Q: How can a binder grip a site where an exposed strand and hydrophobic side chains lie among charged residues? That is the problem posed by this BrnT family toxin from Eggerthellaceae, and the starting point is a 91-residue minibinder.

Target: MRFEYDQAKSKANLEKHGIDFEEGQRLWGDRNYIQFLVRCRGEERHGILARYGGAVWLAVITYRGSRTRIISIRKATAKEVSIYDKANNR

Starting binder: GNPDDETFIVPERDSDGNEYTLTVILDKKGNLKITVVEDKDEKILRWTVYVYPYSEDGKDDKLLVKKEVIGNSTTVKVPKGDKIKIIVILD

Predicted structure:
Amino acid sequence: MRFEYDQAKSKANLEKHGIDFEEGQRLWGDRNYIQFLVRCRGEERHGILARYGGAVWLAVITYRGSRTRIISIRKATAKEVSIYDKANNR
Amino acid sequence: GNPDDETFIVPERDSDGNEYTLTVILDKKGNLKITVVEDKDEKILRWTVYVYPYSEDGKDDKLLVKKEVIGNSTTVKVPKGDKIKIIVILD
């Protein structure tokens, strides 16, 4: 998988959420990650819920050809963790 | 189909790790049609569609739609608006 992202946004994400978009690529290493459709501002985006470093995270991405563009990453809310657990039948 | 409809192609996996492709079509009236592309196993698909509001901080999280589906297609009505999450969980 090939990733791309805005460097300034990655730095801002590290400051705000404690993870930059280089480290955030590790989310795709969770064999149990789930993906879902996000429609935001008339725009197709996708959500990735994945476990990393003892927490569940939400990444918001868009697909650009063969590249995956990372838009933002934050820790999942309790409800989003519940969704992740339900999808993985735990 | 209708050129005003929005069409999305979404990869998904079931609980066994089998891969599927979803076609999601949203019309101007808020009808969301979701079709799971049948794989070669002739499996009876059981799945659930959840629709939530989307917000960047996750604070707007009221469940809008939950529908349990047997088969490969369903239609649900979603509120008009630009900010939703559409989550499909394949059994």
């Amino acid at each position: 998988m090939r990733f791309e992202y805005d460097q300034a946004k990655s730095k801002a994400n590290l400051e705000k959420h404690g993870i930059d978009f280089e480290e955030g690529q590790r989310l795709w290493g969770d064999r149990n990650y789930i993906q879902f459709l996000v429609r935001c501002r008339g725009e197709e985006r996708h959500g990735i819920l994945a476990r990393y470093g003892g927490a569940v995270w939400l990444a918001v991405i868009t697909y650009r050809g063969s590249r995956t563009r990372i838009i933002s990453i934050r820790k999942a809310t309790a409800k989003e963790v519940s969704i992740y657990d339900k999808a993985n039948n735990r | 189909g209708n050129p005003d409809d929005e069409t999305f192609i979404v990869p998904e996996r079931d609980s066994d790790g089998n891969e599927y492709t979803l076609t999601v079509i949203l019309d101007k009236k808020g009808n969301l049609k979701i079709t799971v592309v049948e794989d070669k196993d002739e499996k009876i698909l059981r799945w659930t569609v959840y629709v939530y509001p989307y917000s960047e901080d996750g604070k707007d999280d009221k469940l809008l739609v939950k529908k349990e589906v047997i088969g490969n297609s369903t239609t649900v009505k979603v509120p008009k608006g630009d900010k939703i999450k559409i989550i499909v969980i394949l059994d």

A: The binder's strand 7 pairs with the target's backbone at Leu37 and Arg39, while surrounding side chains reach the target's strands and a helix. All structures and outcomes here are computed; none of these binders has been made or tested. Each variant mutates the parent, the best binder so far, and replaces it only if predicted to be better.

Q: After p.Val10Phe and p.Ile86Leu, is the binder predicted to attach better?

A: No, far less well. Binder residue 10, in strand 1, still touches target Leu37 and His46, and residue 86, in strand 7, still pairs with target Leu37. However, binder Gly81 and Asp82 lose backbone hydrogen bonds to target Arg39 and Arg41. The new shapes may fit poorly around that leucine, but neither mutation can be singled out.

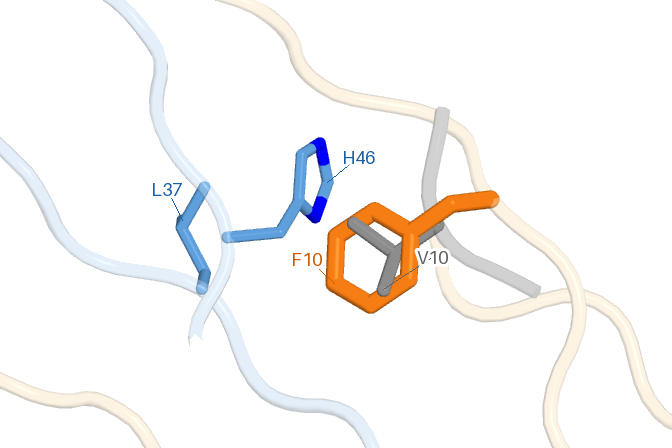
Binder p.Val10Phe, with the old side chain gray, the new one orange, and target Leu37 and His46 blue. These views use one predicted model apiece and draw its polar contacts as dashes; the discussion ignores those that don't recur across predictions.

Q: Do p.Glu12Phe and p.Pro53Lys leave predicted binding better or worse?

A: Much worse, with no reliable placement on the target. In the parent, binder Glu12 in strand 1 only grazes target Gln35 and Phe36, and Pro53 in strand 4 makes no lasting contact. Those contacts cannot explain the loss.

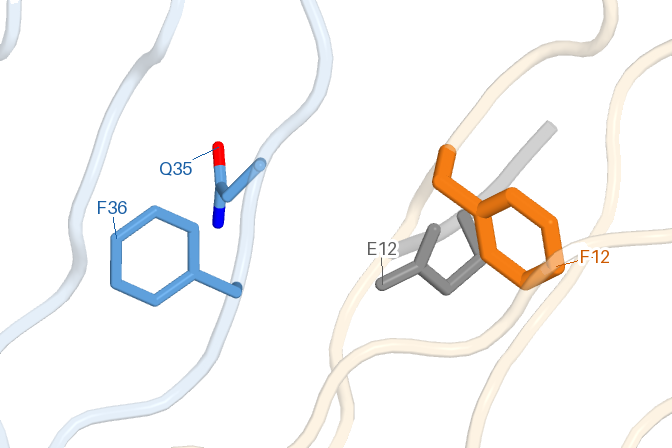
Binder p.Glu12Phe beside target Gln35 and Phe36.

Q: Imagine a version differing only by p.Glu68Asp and p.Lys83Asp. How would its affinity compare?

A: It is predicted to be higher, and this becomes the parent. Binder Lys83, in a loop, held a positive charge near target Arg41. Asp83 still rests against target Cys40 and adds a hydrogen bond to that arginine's backbone, although binder Asp82 lets go of the arginine. Relief of repulsion is a plausible cause, since binder residue 68 in strand 5 stays off the interface, but the mutations are not separated.

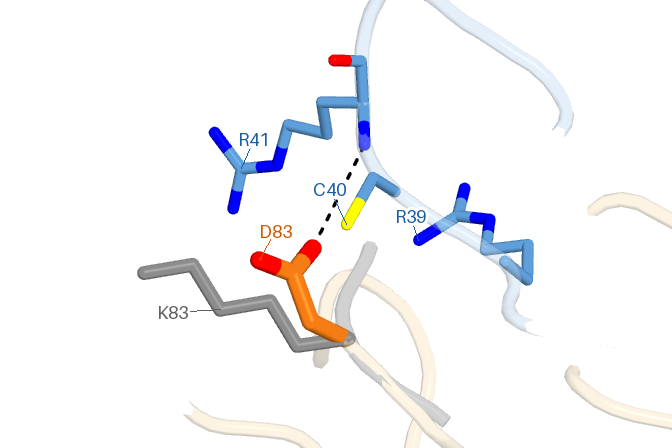
Binder p.Lys83Asp with target Arg39, Cys40 and Arg41.

Q: Would p.Asp61Tyr with p.Ile86Tyr make a better or a worse binder?

A: A far worse one, by prediction, and its pose is uncertain. Binder Asp61, in a loop, formed a salt bridge with target Lys79, and Ile86 lay against target Leu37. Tyrosine removes the charge at one position and adds bulk at the other; either could be responsible.

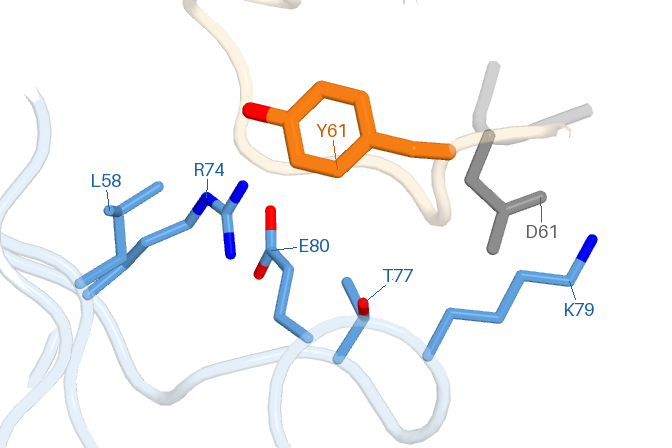
Binder p.Asp61Tyr, laid onto the parent's pose, with target Arg74, Lys79 and Glu80.

Q: What is the binding verdict on p.Leu26Glu and p.Asp82Glu?

A: Strongly unfavorable in the prediction. Binder Leu26, in strand 2, leaned on target Arg39. Glu26 forms a salt bridge there instead, but binder Glu6 loses its own, while loop residue 82 keeps its backbone hydrogen bond to that arginine. The acids may compete for one partner, and new hydrogen bonds from the binder's strand 1 do not compensate.

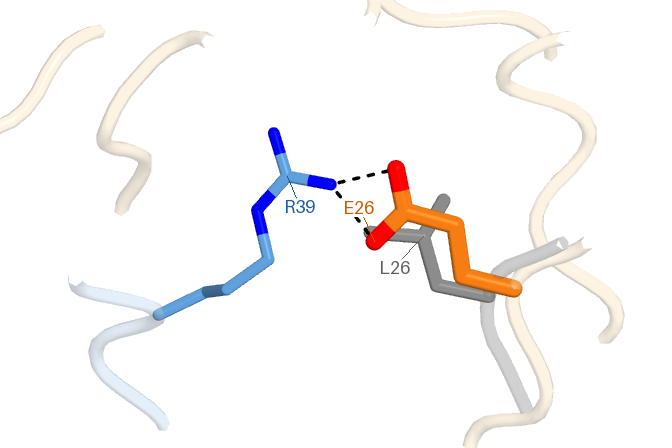
Binder p.Leu26Glu beside target Arg39.

Q: With p.Asp41Lys and p.Lys85Ala, should the binder attach better?

A: No, predicted binding is about as before. Binder loop residue 41 has no stable contact either way. In strand 7, Ala85 still touches target Phe36, giving up both a salt bridge to target Glu80 and a like charge near target Arg74, changes that may offset each other. Binder Asp61 also loses its salt bridge to target Lys79.

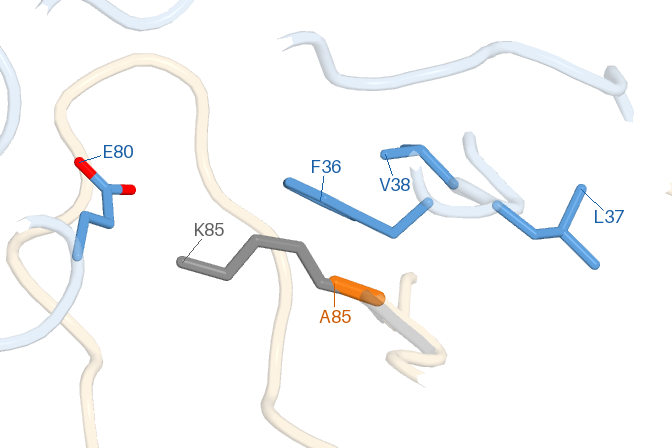
Binder p.Lys85Ala with target Phe36, Leu37, Val38 and Glu80.

Q: Tell me whether p.Arg13Tyr and p.Leu26Glu leave binding better or worse than the parent's.

A: Far worse, as modelled. Binder residue 13, in strand 1, holds no steady contact in this parent or the variant. Glu26 lies against target Arg39 and again forms a salt bridge as binder Glu6 loses one. The repetition casts suspicion on Glu26, though it never appears alone.

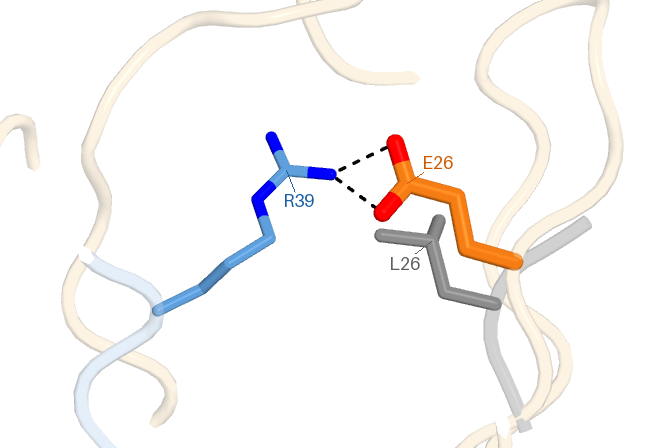
Binder p.Leu26Glu against target Arg39.

Q: Suppose the only differences are p.Glu12Asp and p.Ile70Glu. How does affinity compare?

A: It is expected to be lower. Binder residue 12 loses its faint contact with target Gln35, and residue 70, in strand 5, stays off the interface. The contacts explain little, although aspartate is generally a poor strand former.

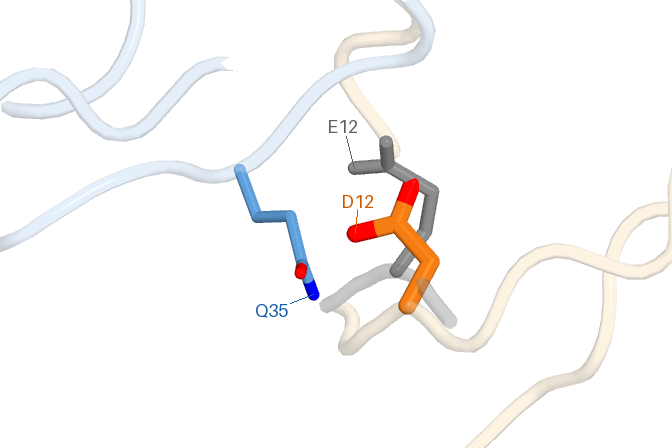
Binder p.Glu12Asp near target Gln35.

Q: Do p.Phe8Tyr and p.Ile86Thr give a better or a worse binder?

A: Neither; the prediction stays comparable. In the binder's strand 1, Tyr8 keeps phenylalanine's contacts with target Leu37 and Glu44 but loses target Arg39. Binder Thr86 no longer packs against target Leu37, yet preserves the backbone pairing. Threonine branches at the beta carbon, like isoleucine, which may help maintain the strand.

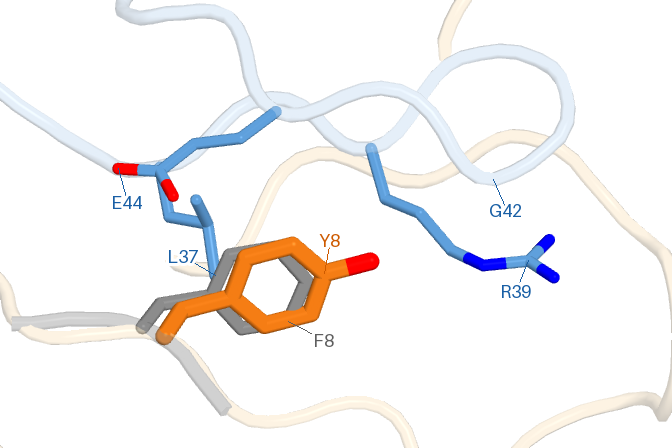
Binder p.Phe8Tyr with target Leu37, Arg39, Gly42 and Glu44.

Q: What is the verdict on p.Asp14Arg and p.Asp91Phe?

A: Unfavorable: weaker predicted binding. At the binder's C-terminus, Phe91 settles against target Arg90, which the aspartate only brushed, and binder Arg13 gains contacts with target Arg31 and Tyr33. Binder residue 14, in strand 1, makes no lasting contact either way. These gains do not explain the decline; removing acids near an arginine-rich surface might.

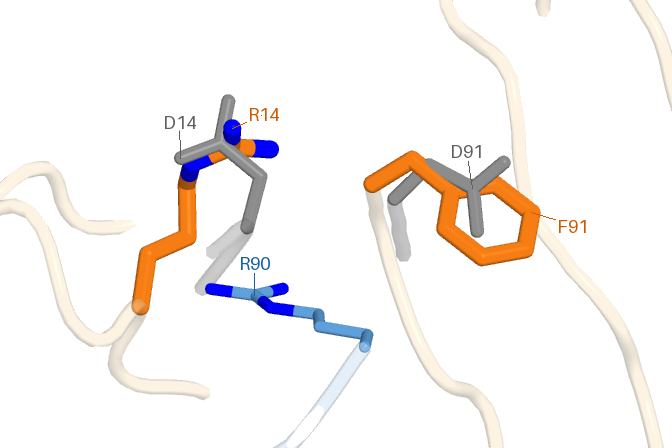
Binder p.Asp91Phe and p.Asp14Arg, with target Arg90.

Q: After p.Glu12Thr and p.Ile70Glu, does the binder attach better?

A: Yes, it is predicted to, and both mutations enter the parent. Neither new residue steadily touches the target, but binder Val10 now reaches target Phe36 and Pro11 meets target Gln35, while Asp82 loses its hydrogen bond to target Arg39. The earlier Asp12 variant had the same parent and also carried Glu70, so threonine is preferred to aspartate here. Its liking for strands may position its neighbors better. What Glu70 contributes remains unknown.

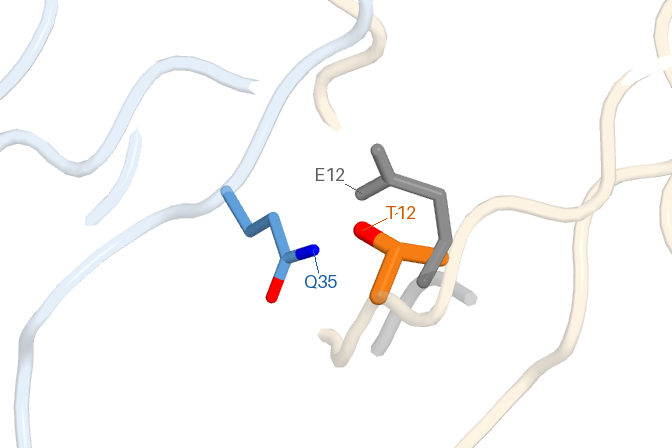
Binder p.Glu12Thr near target Gln35.

Q: Do p.Val10Ala and p.Lys85Gln leave binding better or worse?

A: Worse, by prediction. Binder Val10 sat against target Phe36, Leu37 and His46, whereas alanine just skims the histidine. Binder Gln85 keeps target Phe36 but loses the salt bridge to target Glu80. Since an earlier variant tolerated losing that bridge, reduced packing at position 10 seems the likelier cause.

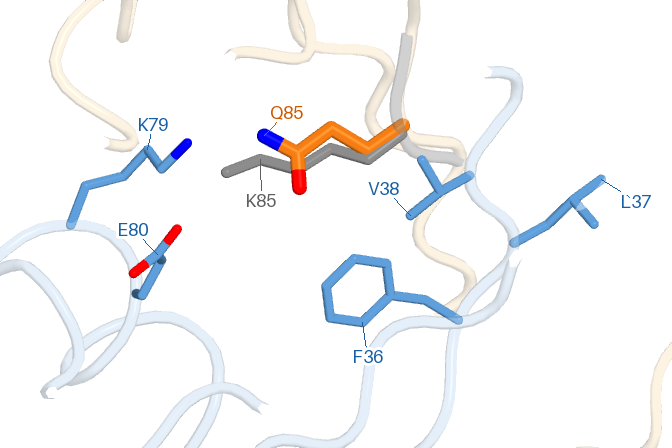
Binder p.Lys85Gln with target Phe36, Lys79 and Glu80.

Q: Picture the parent with just p.Val10Leu and p.Asp83Tyr. How would affinity compare?

A: Computed affinity is lower. Binder Leu10 touches target Gln35 and Phe36 but abandons target Leu37 and His46. Binder Tyr83 lies against target Cys40 and Arg41 and pairs with the backbone of target Arg39, but loses aspartate's charge and hydrogen bond to target Arg41. Either a poorer fit or the missing acid could account for this.

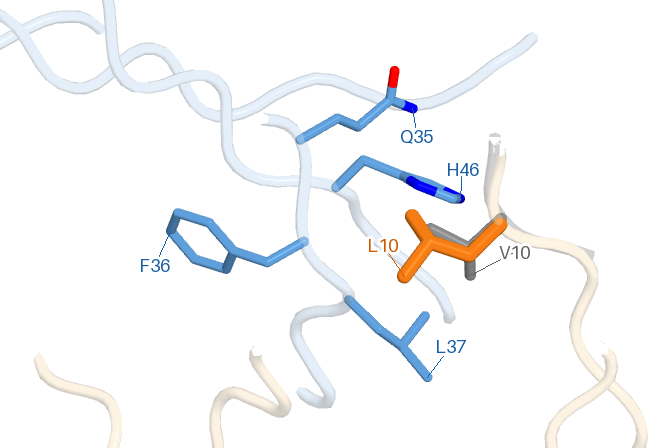
Binder p.Val10Leu with target Gln35, Phe36, Leu37 and His46.

Q: Would p.Arg13Leu and p.Asp57Ser make this a better or a worse binder?

A: A worse one, as modelled. In this parent, binder Arg13 hydrogen-bonds to the backbones of target Arg31 and Tyr33 and rests on the tyrosine. Leucine's side chain cannot donate such bonds, and its backbone bonds to target Arg90 instead. Binder residue 57, in a loop, remains marginally near target Arg74 and Thr77. Losing the arginine's grip may matter, but so may losing another acid.

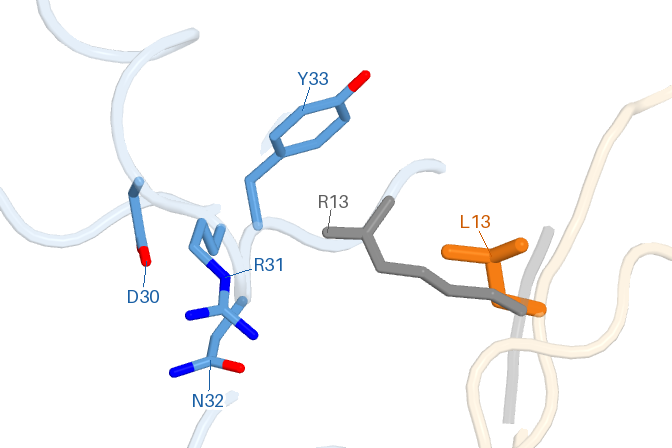
Binder p.Arg13Leu with target Asp30, Arg31, Asn32 and Tyr33.

Q: What is the binding verdict on p.Pro11Phe and p.Ile86Arg?

A: Strongly unfavorable in the prediction, and no dependable pose emerges. Binder Pro11, in strand 1, touched target Gln35, and Ile86 sat against target Leu37. A long, charged arginine probably suits that hydrophobic spot poorly, though replacing the proline could also disturb the binder.

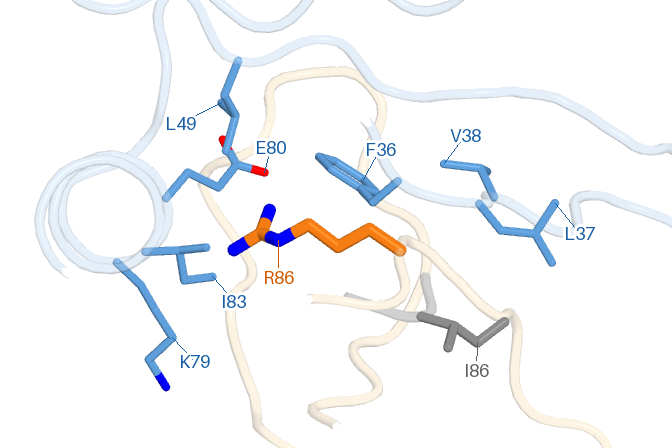
Binder p.Ile86Arg, laid onto the parent's pose, with target Phe36, Leu37 and Val38.

Q: With p.Ile9Val and p.Ser15Ala, is attachment expected to improve?

A: No, it stays about as before. Binder residue 9, in strand 1, only grazes target Glu44 and His46 in either form. Binder loop residue 15 trades a hydrogen bond to target Asn89 for contact with target Asn88, suggesting the hydroxyl is dispensable.

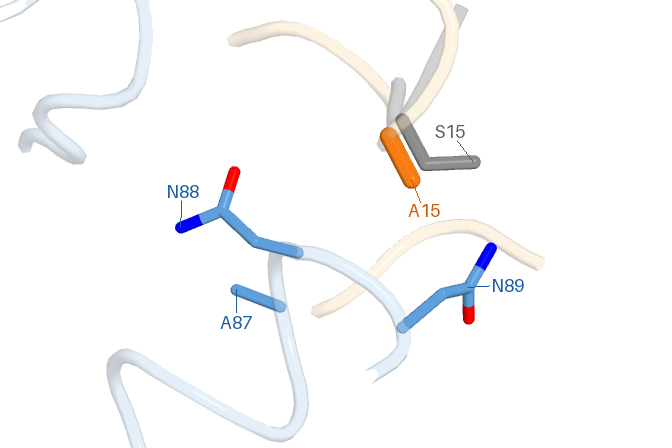
Binder p.Ser15Ala with target Ala87, Asn88 and Asn89.

Q: Do p.Ser15Lys and p.Lys85Arg leave binding better or worse?

A: Neither; predicted binding looks about equal. Binder Lys15 rests on target Ala87 and Asn89 in place of serine's hydrogen bond. Binder Arg85 retains the contact with target Phe36 and the salt bridge to target Glu80, but brings positive charge near target Arg74. Both positions appear accommodating.

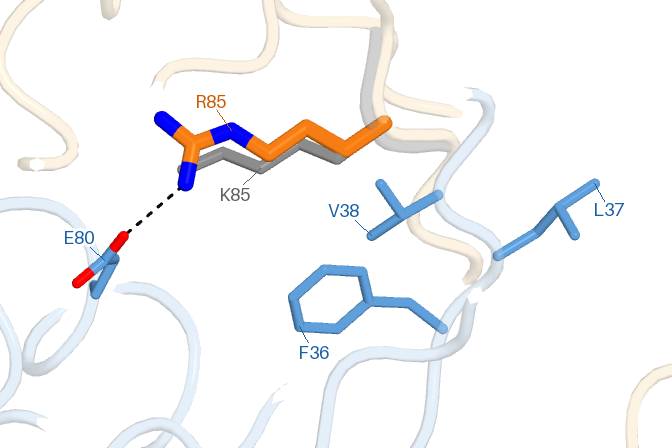
Binder p.Lys85Arg with target Phe36, Leu37, Val38 and Glu80.

Q: Which design comes out best overall?

A: The one carrying p.Glu12Thr, p.Glu68Asp, p.Ile70Glu and p.Lys83Asp. It is predicted to bind better than the starting binder, with a confidently modelled interface.

Final binder: GNPDDETFIVPTRDSDGNEYTLTVILDKKGNLKITVVEDKDEKILRWTVYVYPYSEDGKDDKLLVKKDVEGNSTTVKVPKGDDIKIIVILD

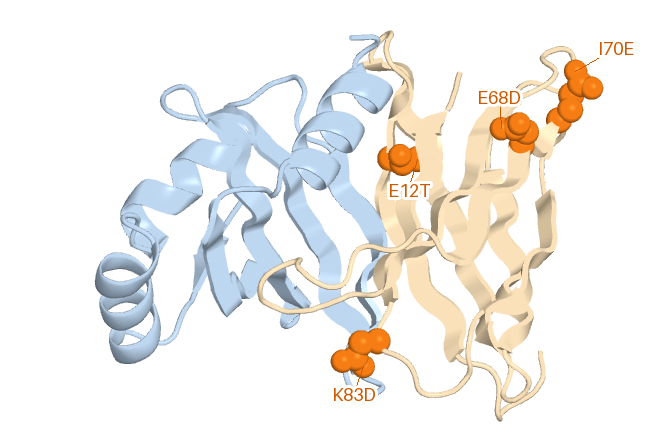
The final complex, with the target pale blue, the binder pale orange and the changed side chains as orange spheres.

Q: What does this target want from a binder?

A: The predictions favor backbone pairing of binder Ile84 and Ile86 with target Arg39 and Leu37, surrounded by close hydrophobic packing. Binder Phe8, Val10 and Val24 cover target Leu37, while Tyr52, Ile87 and Ile89 meet the target's helix and Tyr54 lies on target Val38 and Cys40. These are retained contacts, many never varied.

Because mutations come in pairs, individual preferences are inferences. On the binder, the predictions favor valine at 10, a beta-branched residue at 86, strand-forming threonine at 12 and a hydrogen-bond donor such as arginine at 13. They favor an acid at 83 near target Arg41, and leucine at 26, leaving target Arg39 to binder Glu6. Binder positions 15 and 85 allow variety. They disfavor a competing acid at 26, bulky residues at 86, and larger or smaller replacements at 10. An added contact alone does not promise stronger predicted binding.